Editing a minibinder against the addiction module toxin RelE

The target is the addiction module toxin RelE from unclassified Candidatus Omnitrophota.

Target sequence: MGRFYCFYYSLSSGRMPVKEFVESLESKTQGKFSCLRRLLEELGKELKQPHSKHLGSNIFELRFQSEVGTIRVLYFFWEDKVVMTNAFVKKSVKVPLKEIELAKQRREIFIGNQQEER

Starting binder sequence: QKHSREEVLEGMREIIVEMRELRREALRRGEKEAARAIQALIKRLDRENGVSFDEFLEAFVEVEDQ

Co-folded model of the target and the binder:
């Protein structure tokens, strides 16, 4: 049971959507993210509500409050990594299906790229 | 919008308060390994802030300023 390391998913262009999203937030909110990211690295799958929730299909969400609403960062575990795939501001009670599908799509691309590099 | 070290640290401090509660909840549930991991992280974050605070004392001084 080893420690996890958080990674930002990268588009083929090299852009990192989650990194860009978090960097656009207020400084205080970035501080919250920094602490929660470290907590997630230490606890892995043991991080529970209210900061993390399993959304099904091994997709998880990291949650924290900001001045613009509840921030949600979707992620999955792979080997010793936590891969953060997409992030958004919660506008409804439920995570939109399209965000979960996007996370699943990026997971498949990520894993495919890792296997190709072997 | 404002990007300051003080605001980043304020955000971190708010989560550390929540982490202390998470540790207490983990202990109540008998999750000793999780509680130890949370406490270790709190100590590490406090040490980092201690060093950073020495460099940036104004960021943490309750400003009596002047």
């Amino acid at each position: 049971m080893g420690r996890f390391y958080c990674f930002y998913y990268s588009l083929s262009s090299g852009r990192m959507p989650v990194k860009e999203f978090v960097e656009s937030l207020e400084s205080k909110t970035q501080g919250k993210f920094s602490c929660l990211r470290r907590l997630l690295e230490e606890l892995g799958k043991e991080l529970k509500q209210p900061h993390s929730k399993h959304l099904g299909s091994n997709i998880f969400e990291l949650r924290f409050q900001s001045e613009v609403g509840t921030i949600r960062v979707l992620y999955f575990f792979w080997e010793d990594k936590v891969v953060m795939t997409n992030a958004f501001v919660k506008k409804s009670v439920k995570v939109p299906l399209k965000e979960i599908e996007l996370a699943k799509q990026r997971r498949e691309i990520f894993i495919g790229n890792q296997q190709e590099e072997r | 919008q404002k990007h300051s070290r003080e605001e980043v640290l304020e955000g971190m401090r708010e989560i550390i308060v929540e982490m202390r509660e998470l540790r207490r909840e983990a202990l109540r549930r008998g999750e000793k390994e999780a509680a130890r991991a949370i406490q270790a992280l709190i100590k590490r974050l406090d040490r980092e802030n201690g060093v950073s605070f020495d460099e940036f004392l104004e960021a943490f001084v309750e400003v009596e300023d002047q």

Every structure here, and every verdict on an edit's effect on binding, comes from computation rather than measurement.

Round 1. With E10L+E18Q+L41M, predicted affinity decreases sharply. In the starting design, which remains the reference, binder Glu10 forms a salt bridge with target Lys28, and Glu18 hydrogen-bonds to target His51. Both lie on helix 1, while Leu41 on helix 2 rests against the target's Arg38, Leu39 and Glu42. Leucine cannot form a salt bridge, but the variant cannot be placed reliably, so its contacts are unknown.

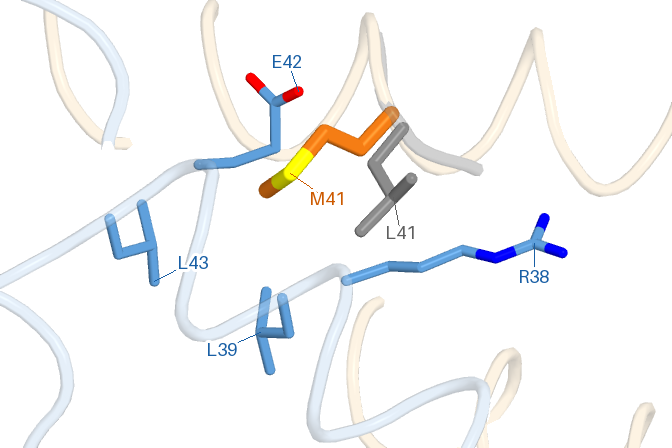
L41M near target Arg38, Leu39, Glu42 and Leu43, overlaid on the reference pose, with the old side chain gray, the new one orange and target residues blue. The close-ups each come from a single predicted structure, whose polar contacts are dashed; a bond that most other predictions lack is treated as absent in the text.

Round 2. K2F+G11D+L41Y brings a large decrease in predicted affinity, again without a dependable binding geometry. In the reference, binder loop residue Lys2 makes a backbone hydrogen bond to target Ser27, and Gly11 on helix 1 grazes target Lys28, Gly31 and Lys32. Aspartate at 11 or tyrosine at 41 may need more room than is available.

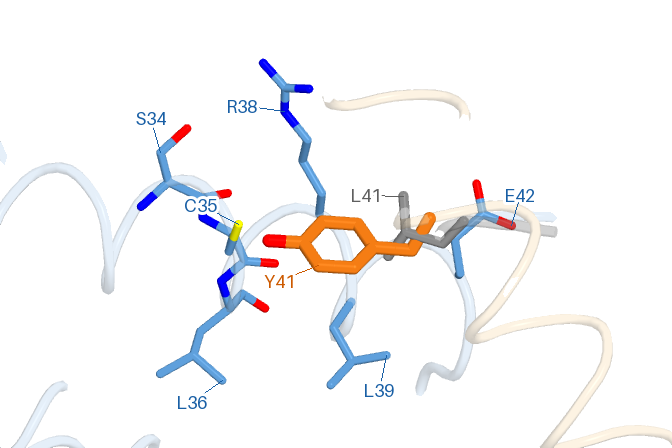
L41Y, overlaid on the reference pose, near target Arg38, Leu39 and Glu42.

Round 3. Predicted affinity decreases steeply for M19V+L41V. On helix 1, binder Val19 touches target Leu39 as methionine did. Binder Val41 keeps Leu39 and gains target Leu43 but no longer reaches Arg38 or Glu42, and binder Ile38 loses its own contact with Leu43. Two shorter side chains probably cover this hydrophobic patch less completely.

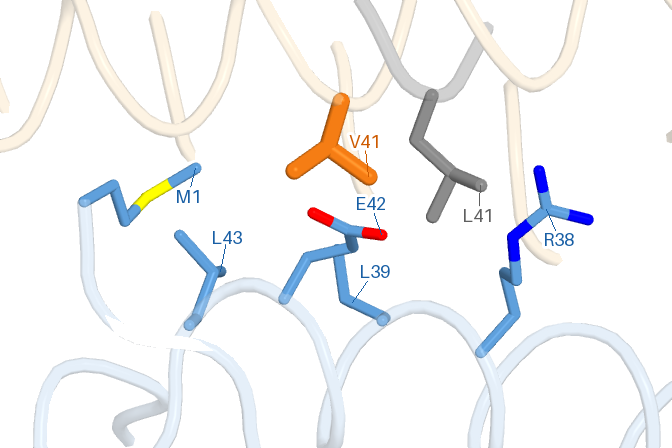
L41V with target Arg38, Leu39, Glu42 and Leu43.

Round 4. E7R+A34M+L41N decreases predicted affinity. Binder Glu7 on helix 1 lay against target Ser27 and Lys28; arginine pairs with target Glu26 but brings positive charge close to Lys28. On helix 2, Met34 reaches target Gln49 and Pro50, where alanine only brushed Leu43, and polar Asn41 retains only target Leu39. The binder shifts, and the Glu10 salt bridge and Glu18 hydrogen bond disappear, losses that the new contacts apparently do not repay.

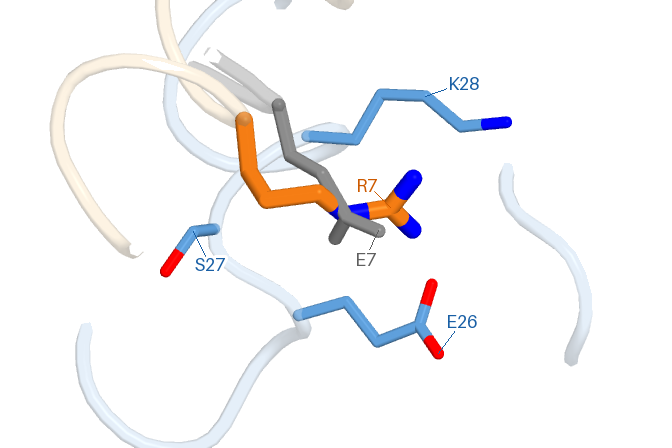
E7R with target Glu26, Ser27 and Lys28.

Round 5. A large decrease in predicted affinity follows I15Q+L41I. Binder Ile15 on helix 1 sits against target Lys32, Cys35 and Leu36. Glutamine keeps all three and adds a hydrogen bond to target His51, while Ile41 loses target Arg38. The contacts change little for so large an effect, though burying a polar amide against Cys35 and Leu36 could be costly.

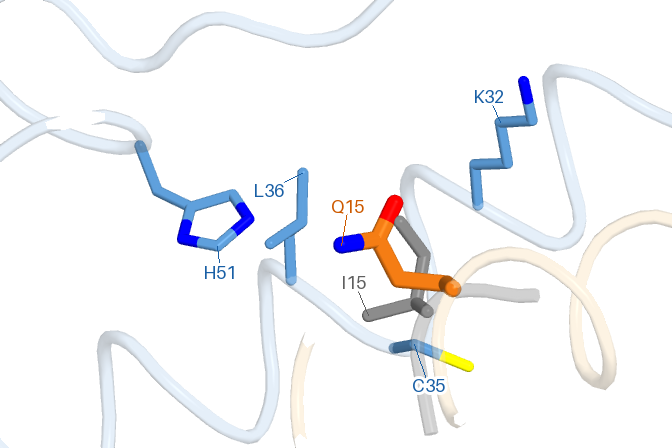
I15Q with target Lys32, Cys35, Leu36 and His51.

Round 6. For E14R+I15F+S52D, predicted affinity decreases greatly, and no trustworthy complex emerges. Binder Glu14 on helix 1 had bridged target Lys28 and Lys32, so arginine would be expected to turn attraction into repulsion. Phenylalanine may also crowd the site of Ile15. Binder Ser52, in a loop, had no lasting contact to lose.

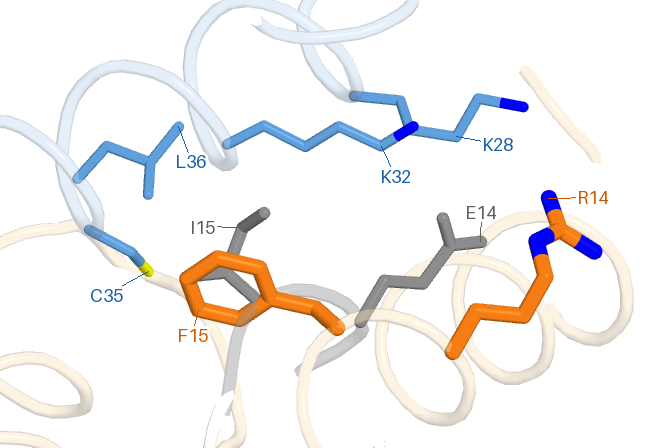
I15F and E14R with target Lys28, Lys32, Cys35 and Leu36.

Round 7. Under K2R+L45M, predicted affinity decreases. Binder Arg2 lacks the backbone hydrogen bond that lysine made with target Ser27. On helix 2, Met45 settles against target Cys35 and Arg38, which leucine only skimmed. The lost bond or methionine's flexibility may outweigh this closer packing.

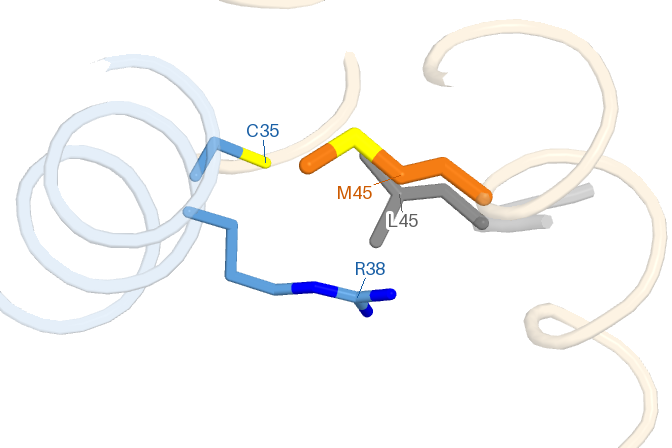
L45M with target Cys35 and Arg38.

Round 8. E18N+A34L+L45A decreases predicted affinity substantially. The shorter binder residues Asn18 and Ala45 make no sustained contact, while Leu34 meets target Glu46. The binder moves, so that its Ile38 leaves target Leu43 and its Leu41 leaves target Arg38 and Leu39. Helix 2 seems to have lost its seat, despite new contacts elsewhere.

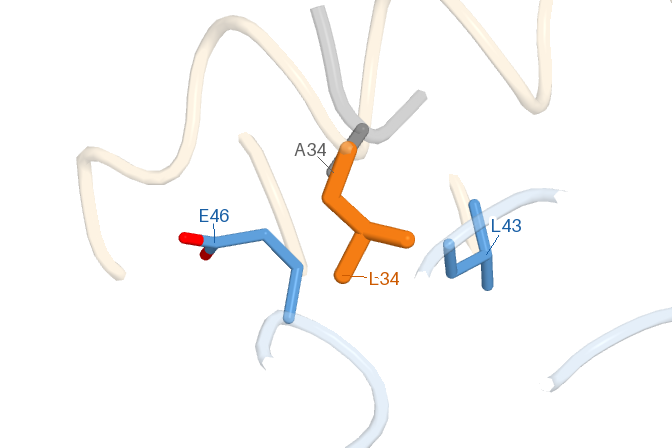
A34L with target Leu43 and Glu46.

Round 9. Predicted affinity decreases heavily with H3W+E10W+L22I, and the binder's position is uncertain. In the reference, binder loop residue His3 lightly touches target Ser27 and Gln30, and Leu22 on helix 1 leans on target His51. The edits add two bulky rings, remove an acidic partner of target Lys28 and alter the branching at 22, any of which could matter.

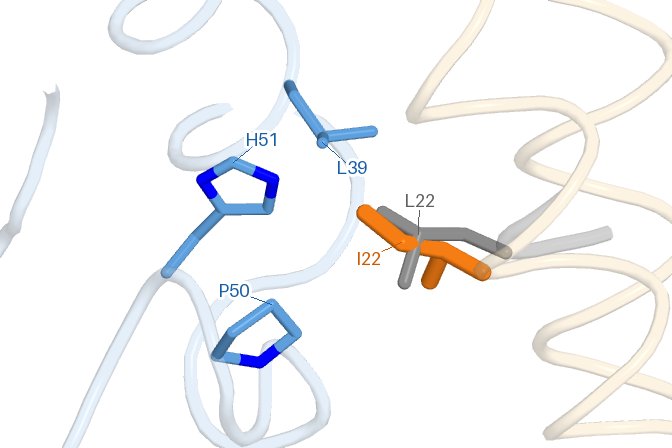
L22I with target Leu39, Pro50 and His51.

Round 10. The result of E33I+R44F+E48M, all on helix 2, is a large decrease in predicted affinity. Binder Arg44 and Glu48 had formed salt bridges with target Glu42 and Arg38, respectively. Phe44 merely grazes Arg38, and neither Met48 nor Ile33 holds a contact. Binder Leu22 and Ile38 also lose their usual partners. This charged stretch of the target appears poorly served by nonpolar replacements.

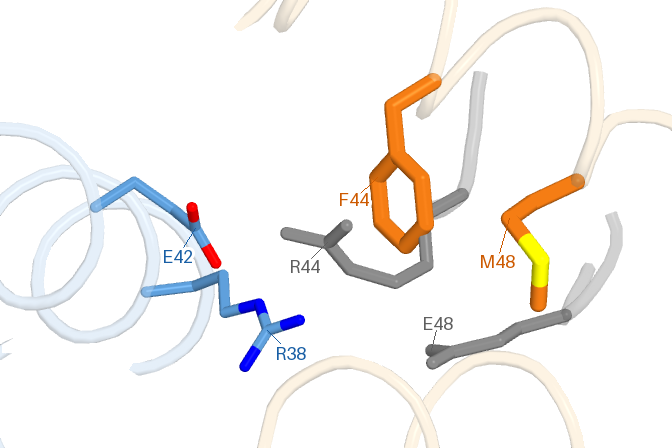
R44F and E48M with target Arg38 and Glu42.

Round 11. With E33R+L45I, predicted affinity increases, and this variant becomes the reference. Binder Glu33 only brushed target Met1, and arginine makes no persistent contact. Binder Ile45 touches target Cys35 and Arg38 as lightly as leucine did. The contacts do not explain the gain, and neither edit can be credited alone.

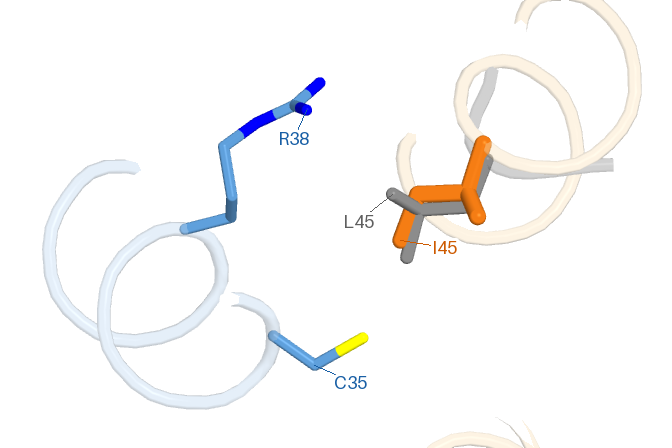
L45I with target Cys35 and Arg38.

Round 12. E7R+L41E+I45T sharply decreases predicted affinity. Binder Arg7 pairs with target Glu26 and Glu67 but again lies near Lys28. Binder Glu41 forms a salt bridge with target Arg38, and Thr45 hydrogen-bonds to it. However, Glu41 also places a charge against target Leu39 and beside the like-charged Glu42, whose bridge to binder Arg44 is lost. The new polar bonds probably cost more than they return.

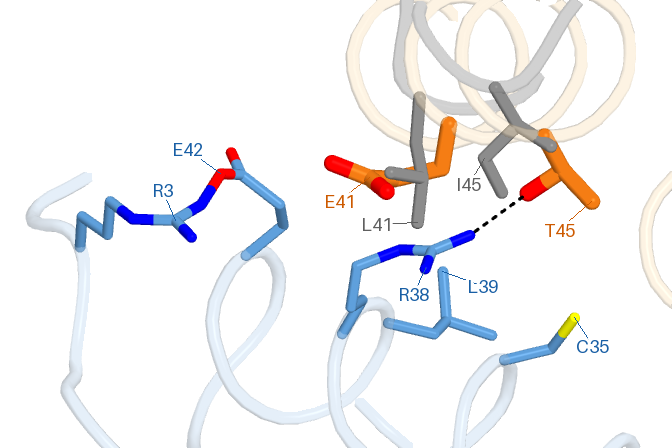
L41E and I45T with target Cys35, Arg38, Leu39 and Glu42.

Round 13. Predicted affinity decreases by a wide margin for I15T+E18F+R33S. Binder Thr15 keeps target Cys35 and Leu36 but loses Lys32, Phe18 trades the hydrogen bond with target His51 for packing, and Ser33 stays out of contact. The binder shifts, and its Glu14 no longer packs against Lys32. A looser fit of helix 1 is a plausible cause.

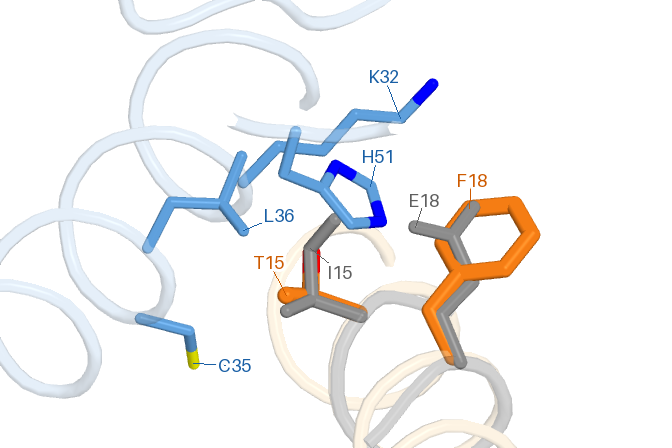
I15T and E18F with target Lys32, Cys35, Leu36 and His51.

Round 14. E7W+M12Y+E14W gives a large decrease in predicted affinity and no credible placement. Three aromatic side chains enter helix 1, where binder Met12 had lain against target Gly31 and Cys35. They may be too bulky, and Trp14 cannot replace glutamate's salt bridges with target Lys28 and Lys32.

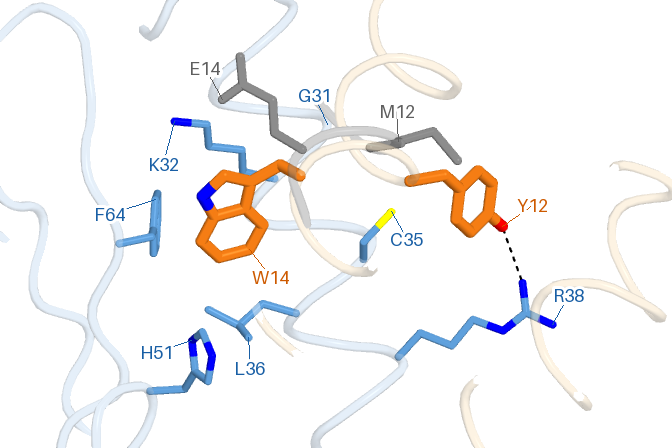
E14W and M12Y with target Gly31, Lys32, Cys35 and Leu36.

Round 15. After I38A+D65Q, predicted affinity decreases steeply. Binder Ala38 falls short of target Leu43, while loop position 65 has no stable contact before or after. The binder moves, losing the Arg44 and Glu48 salt bridges and Leu22's contact with target His51. This suggests that Ile38 helps hold helix 2 in place, although its edit is not tested alone.

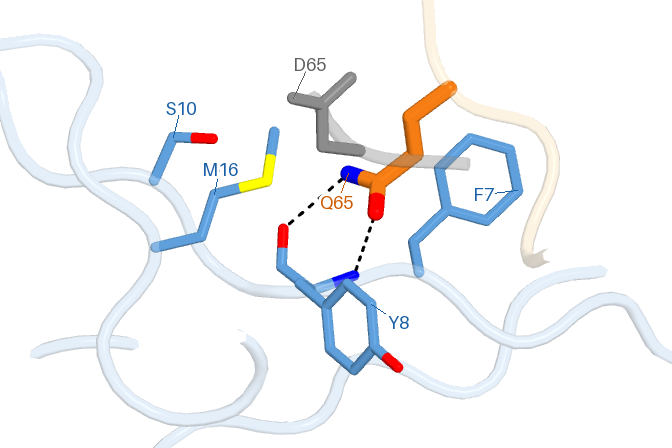
D65Q with target Phe7, Tyr8, Ser10 and Met16.

Round 16. Predicted affinity increases with H3L+M12Q+V63P, which becomes the reference. Binder Leu3 lies against target Ser27 and Gln30, where histidine had no firm contact, and binder Ser4 gains a backbone hydrogen bond to Ser27. Gln12 preserves methionine's contacts with target Gly31 and Cys35 and adds a hydrogen bond to Ser34, so a slender polar side chain seems to suit this spot. Loop position 63 stays off the target. The gain belongs to the three edits together.

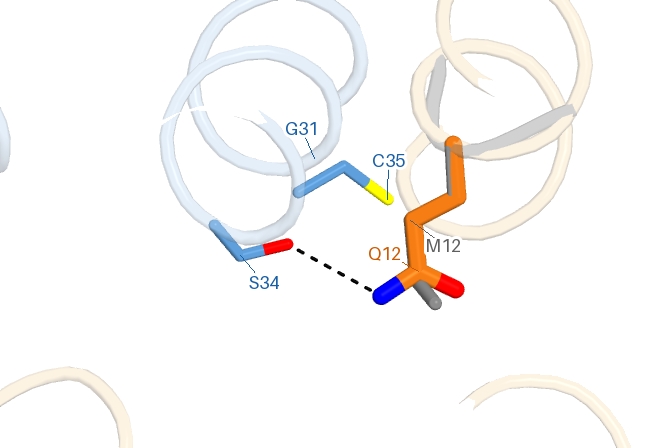
M12Q with target Gly31, Ser34 and Cys35.

Round 17. E7A+A34L leaves predicted affinity essentially unchanged, and the reference is kept. Binder Ala7 still touches target Ser27 and Lys28, suggesting that glutamate's charge is dispensable here. Binder Leu34 packs against target Leu43, which alanine only grazed, with no evident net benefit.

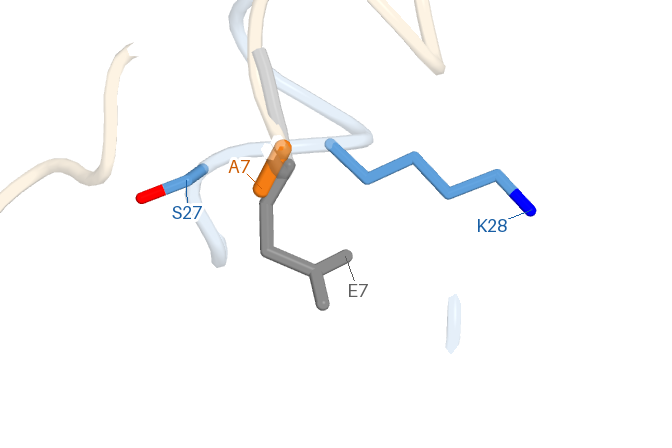
E7A with target Ser27 and Lys28.

Round 18. A large decrease in predicted affinity accompanies R33N+L41F. In the current reference, binder Arg33 forms a salt bridge with target Glu46, which asparagine loses. Binder Phe41 keeps target Arg38 and Leu39 but exchanges Glu42 for Cys35. Binder Leu22, Ile38 and Ile45 lose target His51, Leu43 and Cys35, respectively, perhaps because the ring displaces its neighbors.

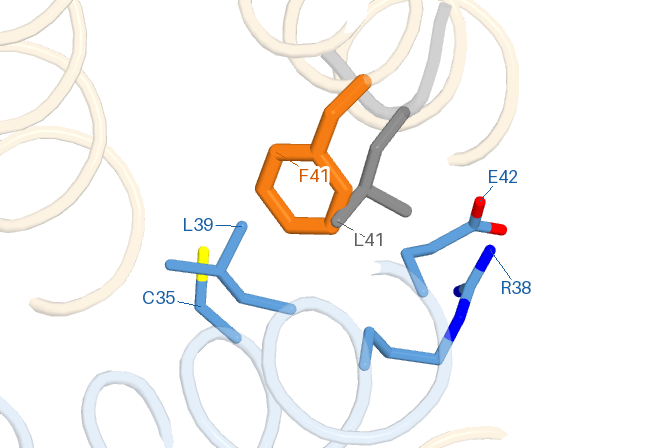
L41F with target Cys35, Arg38, Leu39 and Glu42.

Round 19. With V8S+R44K, predicted affinity holds about steady, and the reference stands. Binder Ser8 on helix 1 only skims target Ser27, where valine packed, and the contacts of binder Leu3 and Ser4 vanish. Lys44 stays near the like-charged target Arg38 but loses the bridge to Glu42. The contacts do not explain why these losses cost so little, but they caution against treating any of them as essential.

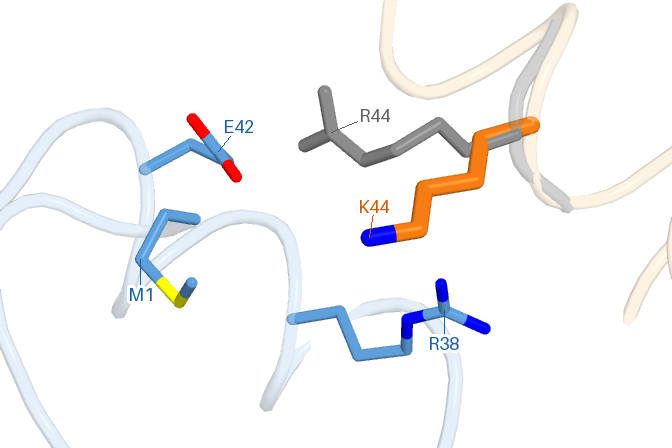
R44K with target Met1, Arg38 and Glu42.

The best design overall comes from round 16. It carries H3L+M12Q+E33R+L45I+V63P, has higher predicted affinity than the start, and forms a confidently modelled interface.

Final binder sequence: QKLSREEVLEGQREIIVEMRELRREALRRGEKRAARAIQALIKRIDRENGVSFDEFLEAFVEPEDQ

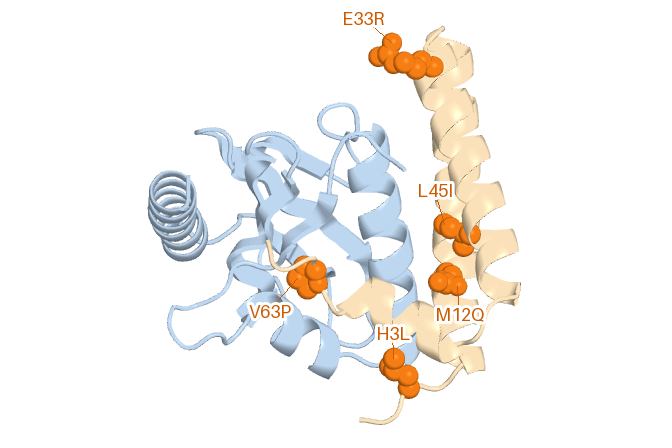
The final complex, with the target pale blue, the binder pale orange and the side chains that differ from the start as orange spheres.

The predictions favor a binder that covers the target's Cys35, Leu36, Leu39 and Leu43 with medium-sized nonpolar side chains, supplied by Ile15, Met19, Ile38, Leu41 and Ile45. Every variant that replaces binder Ile15 or Leu41 has lower predicted affinity, although each also carries other edits. On the binder's third helix, Phe56 and Phe60 extend the packing to target Ser34, Val22 and Phe33.

Around this core, the predictions favor complementary polar groups. Binder Glu10 and Glu14 meet target Lys28, and Glu14 also meets Lys32. Binder Glu48 pairs with target Arg38, and Arg33 with target Glu46. Binder Gln12 hydrogen-bonds to target Ser34, and Glu18 to target His51, against which binder Leu22 also rests. Binder positions 7, 8, 34 and 44 appear to tolerate at least some substitutions.

The changes to avoid, as far as combined edits reveal them, are positive charge near target Lys28, aromatic bulk along the contact face of helix 1 or at binder position 41, and shorter or more polar side chains in the nonpolar core. An added hydrogen bond or salt bridge looks useful mainly when the surrounding packing and nonpolar core are preserved.